Varying a nanobody against ribosomal protein bL21c

A phenylalanine ring sat on a beta strand of large ribosomal subunit protein bL21c from Guillardia theta, at a site it shared with several leucines and a scattering of charged residues. A nanobody directed at that site was varied by a script, with each mutant built on the current lead and compared with it. All structures and outcomes here came from prediction, and none was measured.

Target sequence: MKYAIIEASGKQFWVEPGRFYDFNSLNVEPGDKIALTRVLLINDNGNITVGKPCLDNVKVEATVLGHLRGQKVTVYKMQPKKKTRKKQGHRTNLTRLLIDNIIN

Starting nanobody: QVQLQESGGGLVQPGGSLRLSCAASGFTSDDLAMSWVRQAPGEGREWVSVIIIVNGRTYYADSVKGRFTIARDNVKNTLYLLMDSLKSDDTAVYYCARIDRYSTDGYGSWGQGTQVTVSS

A model of the two together, with the target as the first chain:
Amino acid sequence: MKYAIIEASGKQFWVEPGRFYDFNSLNVEPGDKIALTRVLLINDNGNITVGKPCLDNVKVEATVLGHLRGQKVTVYKMQPKKKTRKKQGHRTNLTRLLIDNIIN
Amino acid sequence: QVQLQESGGGLVQPGGSLRLSCAASGFTSDDLAMSWVRQAPGEGREWVSVIIIVNGRTYYADSVKGRFTIARDNVKNTLYLLMDSLKSDDTAVYYCARIDRYSTDGYGSWGQGTQVTVSS
Repeated sequence: MKYAIIEASGKQFWVEPGRFYDFNSLNVEPGDKIALTRVLLINDNGNITVGKPCLDNVKVEATVLGHLRGQKVTVYKMQPKKKTRKKQGHRTNLTRLLIDNIIN
Repeated sequence: QVQLQESGGGLVQPGGSLRLSCAASGFTSDDLAMSWVRQAPGEGREWVSVIIIVNGRTYYADSVKGRFTIARDNVKNTLYLLMDSLKSDDTAVYYCARIDRYSTDGYGSWGQGTQVTVSS
């Protein structure tokens, strides 16, 4: 079993190869291969290594699957009536990444 | 309700070839990728390959790179996995997975799978 804890945009993610995760929007295109380098911890088959604060020689490779909008949050401060949209919705833009590999 | 139907599995000798098929509902603007995932007995699921819907680019796990090919037929709405140079380590149930913007599982939505067995 191999996993890493990474940090991106002030959030921590427990990532495993072959799974996708949604990150705050990145300036990348679908299909791009990128590296996530702020790796705080790795578990390599039970061998846990913790960064100080990051592990310099570890990177997490990922493939951009696409961009999406996050969960809609209704801002309830203007014309909050009926089903018609007079309310403001806020969504965070997200980039869905498939984790390809954890290289240590 | 989305339904995925994998087929094409079977028993094959080492060095042999198979083509897996996955029949899926028509693609929409919400679809991001399609992939193959496999699970060997007593093991967790392993990602095998992905095709990105918007640009058709393909990626492979290192364990299958150079041996497997993922392809999509837009007319038939069918995903394929062409497997060459099969090894005993490729023995697993293979799942077709559909990743869209509403997917909440880290592997997306998948079907019931098709068994591939590589043995002498």

Residues are numbered sequentially along each chain, not by an antibody scheme. In the starting model, the nanobody's third binding loop, CDR3, lay across target Phe20, Leu65, Leu68 and Arg96. CDR2 reached target Pro30, Gly31, Thr63, Leu65 and Leu98, while framework Trp47 rested against target Gly18 and Leu98.

The first mutant, R101T, replaced a CDR3 arginine that leaned on target Leu68. It underperformed the starting design in silico. No reliable pose emerged, possibly because threonine was too short or too polar to stand in for arginine's hydrocarbon stem against the leucine.

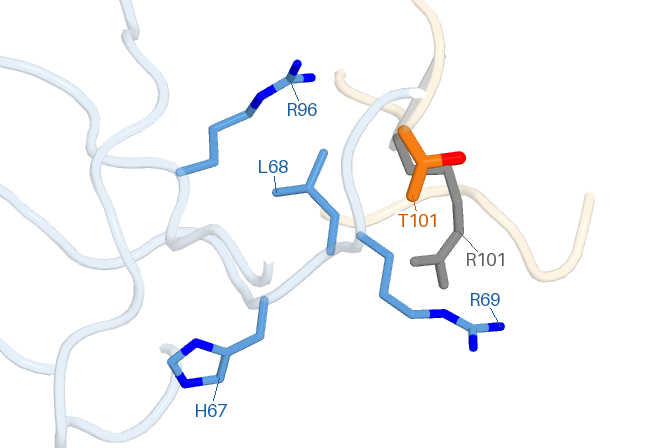
R101T beside target His67, Leu68, Arg69 and Arg96, with the old side chain gray, the new one orange and target residues blue. Throughout, dashed lines are the polar contacts of just the one model drawn; a bond that most other predictions lack is treated as absent in the text.

S103N changed a CDR3 serine that touched target Phe20 and made a backbone hydrogen bond to target Arg96. The mutant ranked about level with the current lead and was not kept. Asparagine preserved both contacts, as might be expected when the hydrogen bond needs no particular side chain. Elsewhere, gains and losses may have cancelled: binder Tyr107, for example, gained a hydrogen bond to target Gly18, while binder Gly106 lost one to Phe20.

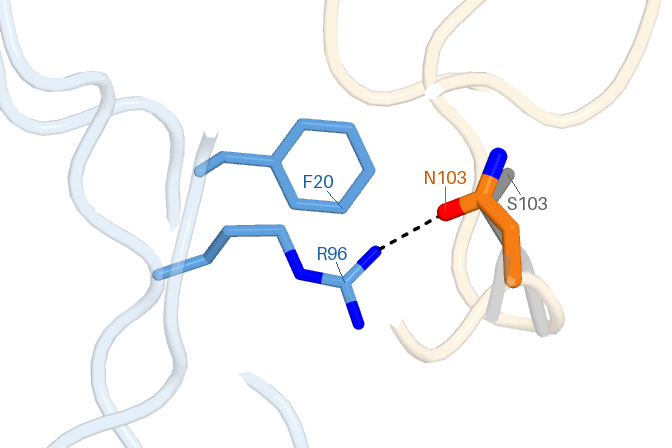
S103N with target Phe20 and Arg96.

The next mutant paired S103R, at that same serine, with I99T, at a CDR3 isoleucine lying against target Phe20 and Leu65. This combination underperformed in silico and could not be placed with confidence. Threonine may have weakened a hydrophobic contact, or the new arginine may have been repelled by target Arg96.

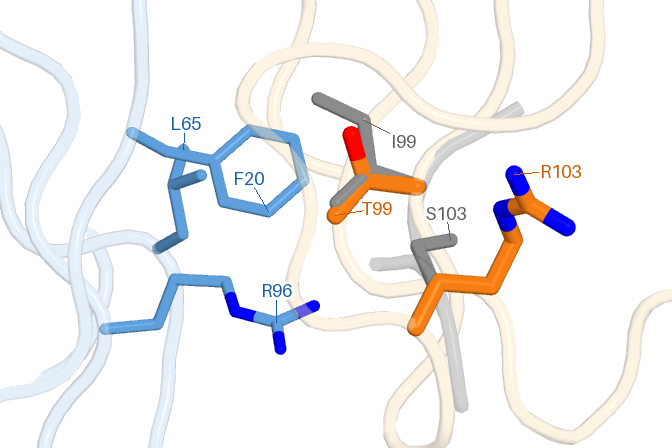
I99T and S103R with target Phe20, Leu65 and Arg96.

R101S returned to the arginine beside target Leu68. The current lead outperformed it in silico, and the mutant's pose was uncertain. Together with the threonine result, this suggested that a small hydroxyl side chain was a poor partner for the leucine.

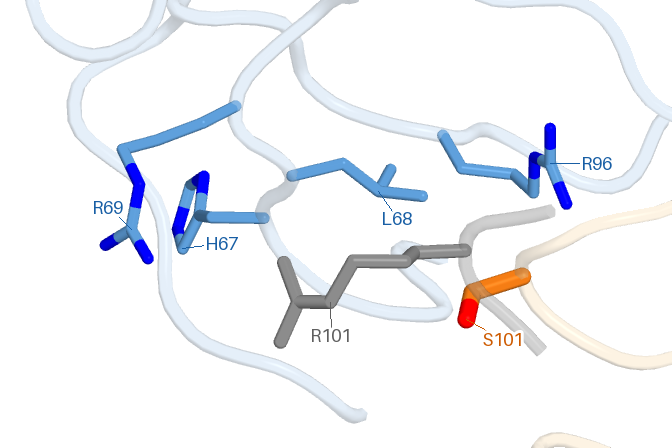
R101S near target His67, Leu68, Arg69 and Arg96.

R101V changed that Leu68 contact again, this time alongside R57K, at a CDR2 arginine that grazed target Pro30 and Gly31. The pair outperformed the starting design in silico and became the current lead. Val101 held the contact with Leu68, and Lys57 brushed target Gly31 and Asp32. Valine resembles threonine with a methyl in place of the hydroxyl, so a better hydrophobic match was plausible, although the lysine could also have contributed.

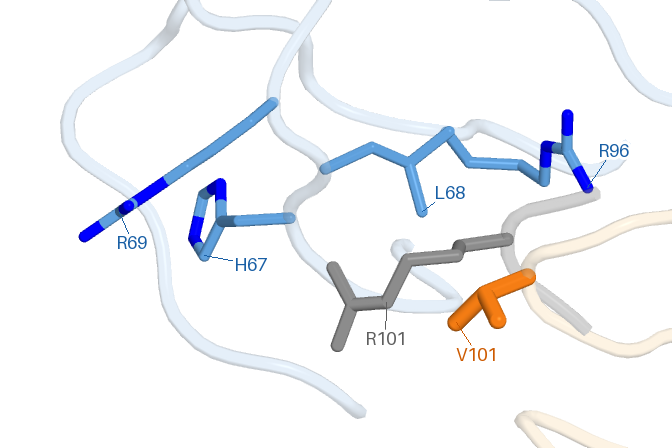
R101V near target His67, Leu68, Arg69 and Arg96.

A33K put lysine in place of a CDR1 alanine that only just reached target Leu65. It underperformed in silico by a wide margin, leaving no dependable pose. A long, charged side chain probably found neither room nor a partner beside the leucine.

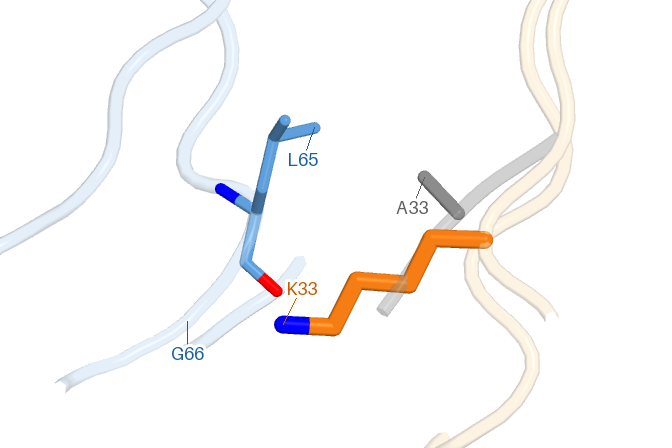
A33K laid onto the earlier design's pose, with target Leu65 and Gly66.

In CDR2, V50S replaced a valine that sat against target Leu98. This mutant underperformed in silico. Serine kept only a marginal contact with the leucine, suggesting that valine's methyl groups had supplied useful nonpolar packing.

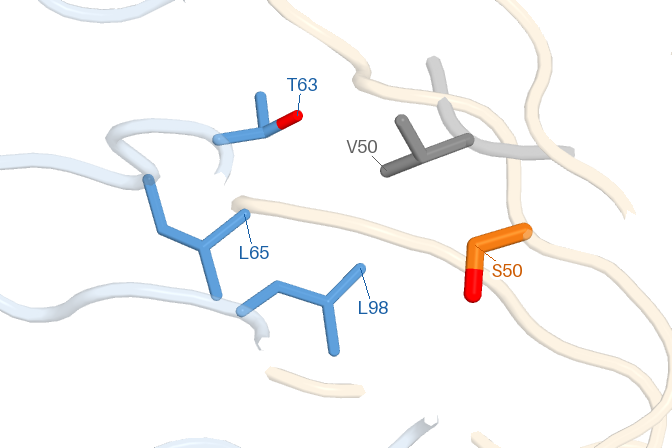
V50S with target Thr63, Leu65 and Leu98.

V50K and I99W together altered the valine on target Leu98 and the isoleucine on target Phe20 and Leu65. The mutant underperformed heavily in silico, and its position on the target was unresolved. Burying a charge at position 50 or crowding in an indole at position 99 could each have been responsible.

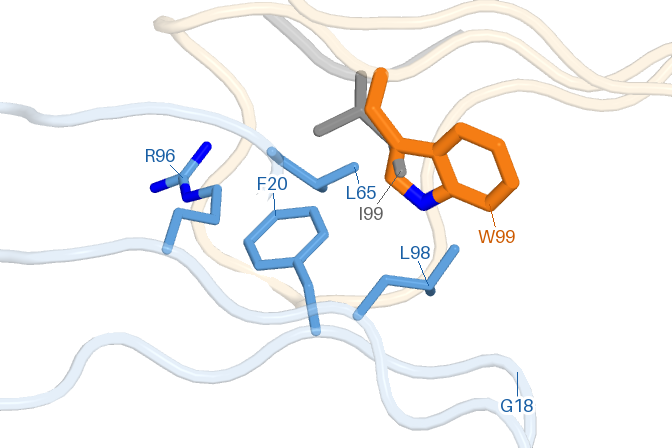
I99W among target Gly18, Phe20, Leu65, Arg96 and Leu98.

Within CDR3, V101A shortened the valine touching target Leu68, and G108R replaced a glycine that skimmed target Phe20. The current lead outperformed this pair in silico. Ala101 still met Leu68, Arg108 found no lasting partner, and binder Tyr107 traded its contact with target Arg19 for a hydrogen bond to target Gly18. Alanine may have covered less of the leucine, or arginine may have disturbed the loop.

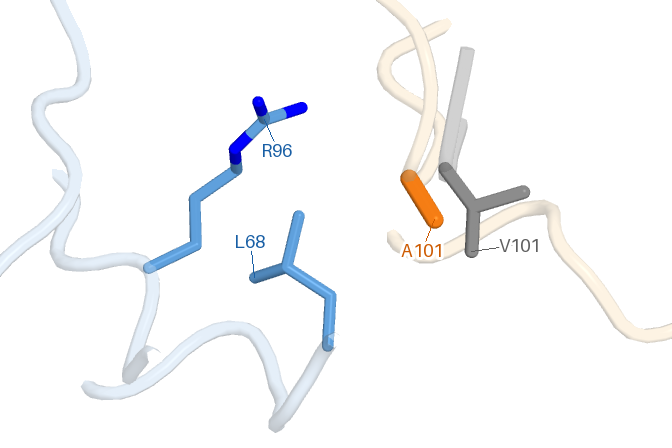
V101A with target Leu68 and Arg96.

L32V trimmed a CDR1 leucine that lay against target Leu65 in the current lead. With it came G106A, at a CDR3 glycine whose backbone hydrogen bonded to that of target Phe20. Together they underperformed severely in silico and gave no trustworthy pose. Lost reach at position 32 and an altered backbone at position 106 were both possible causes.

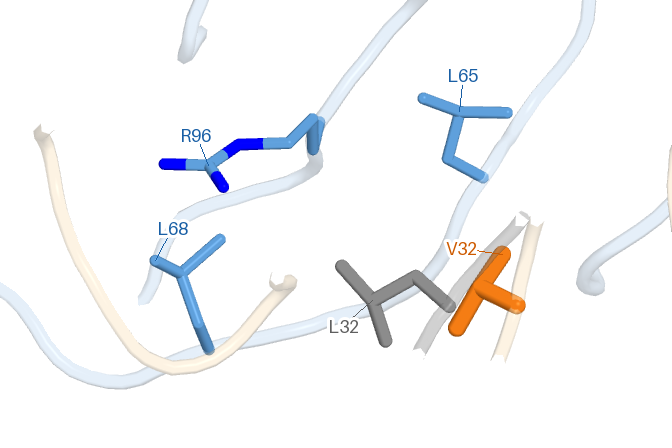
L32V with target Leu65, Leu68 and Arg96.

D100Q and D105V removed two CDR3 aspartates, the first bonded through its backbone to target Arg96 and the second lightly touching target Phe20. This mutant greatly underperformed in silico, with a pose too uncertain to read. The acids may have shaped the loop or complemented nearby target arginines, but their roles could not be separated.

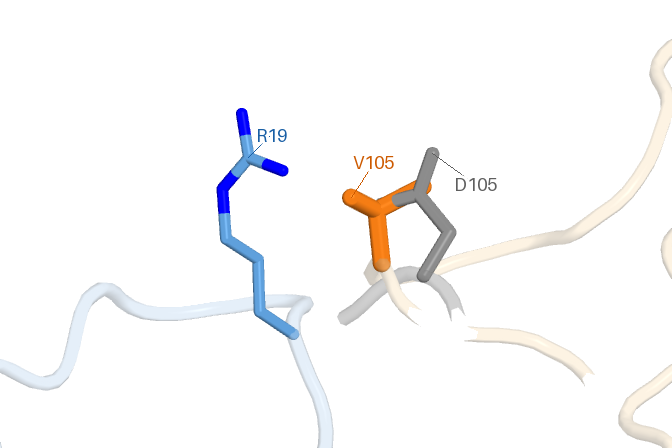
D105V beside target Arg19.

L32E placed a carboxylate where the CDR1 leucine met target Leu65. In silico, it underperformed by a large margin. No convincing pose was found, which fitted the expected cost of pressing a charge against a hydrophobic side chain, even with target Arg96 nearby.

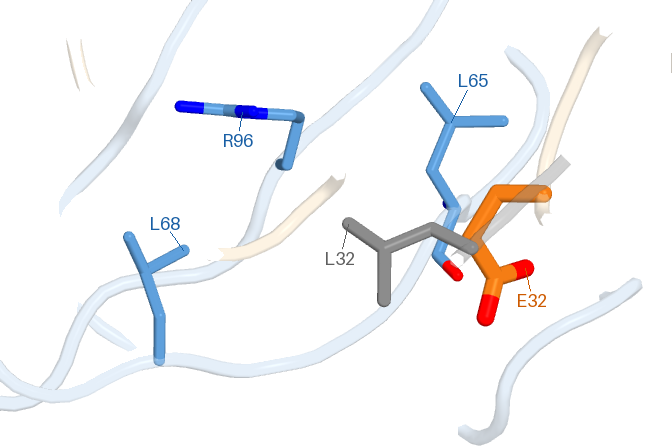
L32E with target Leu65, Leu68 and Arg96.

Y59T replaced a CDR2 tyrosine that touched target Gly31 and Thr63 and hydrogen bonded to the Gly31 backbone, while V101L lengthened the valine on target Leu68. The mutant outperformed the current lead in silico, and both replacements were carried forward. Thr59 stayed against Thr63 and formed hydrogen bonds to target Lys33 and target Asp100, and Leu101 remained on Leu68. Binder Tyr107 shifted from target Arg19 to Phe20 and bonded to the Gly18 backbone. The gain may have come from threonine's new polar partners, leucine's larger nonpolar surface, or both.

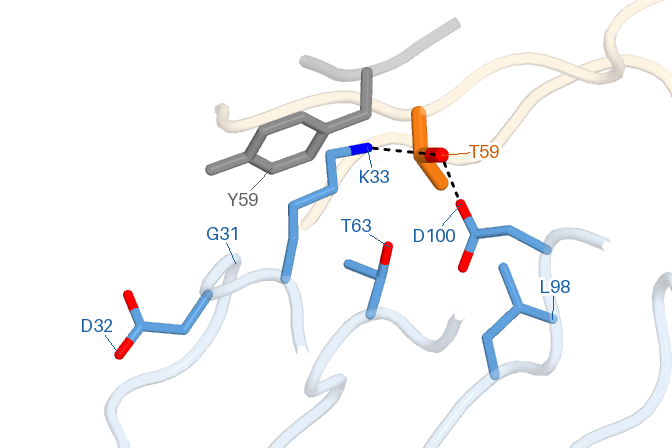
Y59T among target Gly31, Asp32, Lys33, Thr63, Leu98 and Asp100.

G106I added a branched side chain to a CDR3 glycine that by then had only faint contact with target Phe20. It outperformed the current lead in silico and took its place. Ile106 nestled against target Gly18, Phe20 and Leu98, probably covering hydrophobic surface that glycine had left open. In CDR2, Lys57 gained a salt bridge to target Asp32, and Thr58 a backbone hydrogen bond to target Lys33. These gains apparently outweighed binder Ile99 leaving target Leu65 and binder Ser103 losing its hold on Phe20 and Arg96.

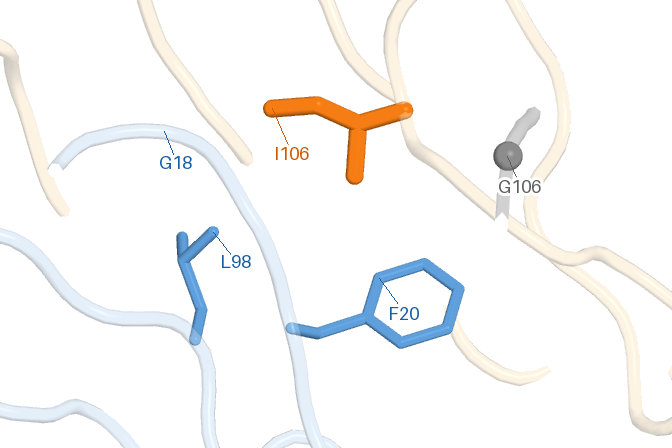
G106I with target Gly18, Phe20 and Leu98, the old binder laid onto the new pose.

T58K changed the CDR2 threonine whose backbone bonded to target Lys33. The result underperformed in silico. Lys58 made no consistent contact with the target, perhaps because repulsion between the lysines, or the loss of a strand-favoring threonine, moved the backbone away.

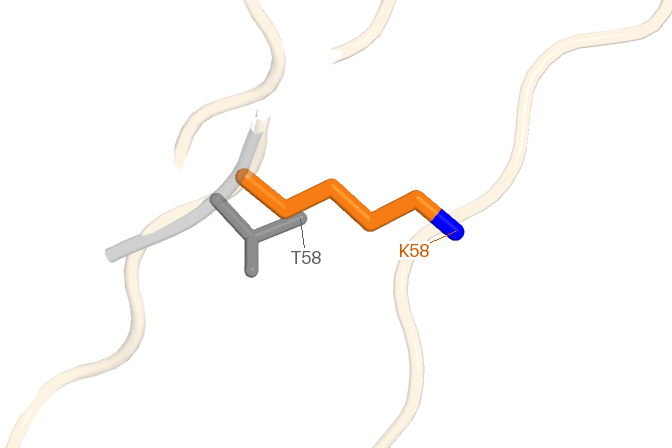
T58K, with no target residue close enough to be drawn.

Y107W enlarged a CDR3 tyrosine that rested on target Gly18 and hydrogen bonded to its backbone. It roughly matched the current lead in silico and was not adopted. Tryptophan lay against target Arg19 instead, while binder Ser103 regained its bond to target Arg96 and binder Ile106 lost target Leu98. One set of contacts seemed to have been exchanged for another of similar worth.

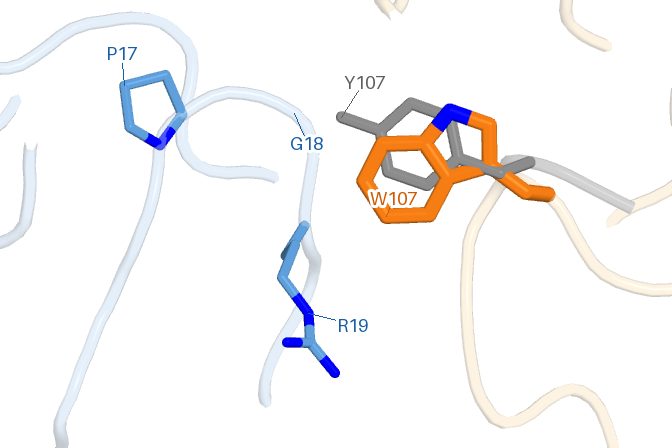
Y107W with target Pro17, Gly18 and Arg19.

The best design overall carried R57K, Y59T, R101L and G106I. It far outperformed the starting nanobody in silico, and its interface was predicted with moderate confidence.

Final nanobody: QVQLQESGGGLVQPGGSLRLSCAASGFTSDDLAMSWVRQAPGEGREWVSVIIIVNGKTTYADSVKGRFTIARDNVKNTLYLLMDSLKSDDTAVYYCARIDLYSTDIYGSWGQGTQVTVSS

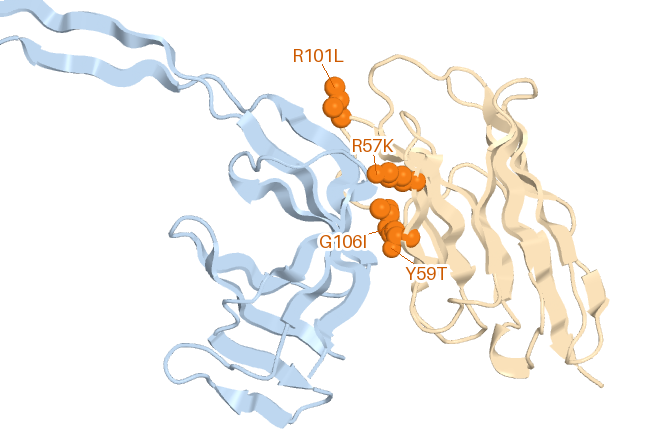
The final complex, with the target pale blue, the binder pale orange and side chains that differ from the start as orange spheres.

The predictions favored a binder that covered the target's hydrophobic strands with nonpolar side chains. Binder Trp47, Val50 and Ile106 gathered around target Leu98, binder Ile99 and Ile106 met target Phe20, and binder Ile52 and Leu101 covered target Leu65 and Leu68, respectively. Single replacements supported isoleucine over glycine at position 106 and valine over serine at 50. The case for valine or leucine at 101 was less direct, since each arrived with another replacement.

Around that center, the favored design used polar contacts. Binder Lys57 paired with target Asp32, the Thr58 backbone with target Lys33, Thr59 with target Asp100, and framework Asp62 with target Asn101. In CDR3, the backbone of binder Asp100 held target Arg96, and position 107 accepted either tyrosine or tryptophan. The predictions argued against glutamate at 32 or lysine at 33 beside target Leu65, lysine at 58 near target Lys33, and small polar side chains at 50 or 101, where the target offered a leucine.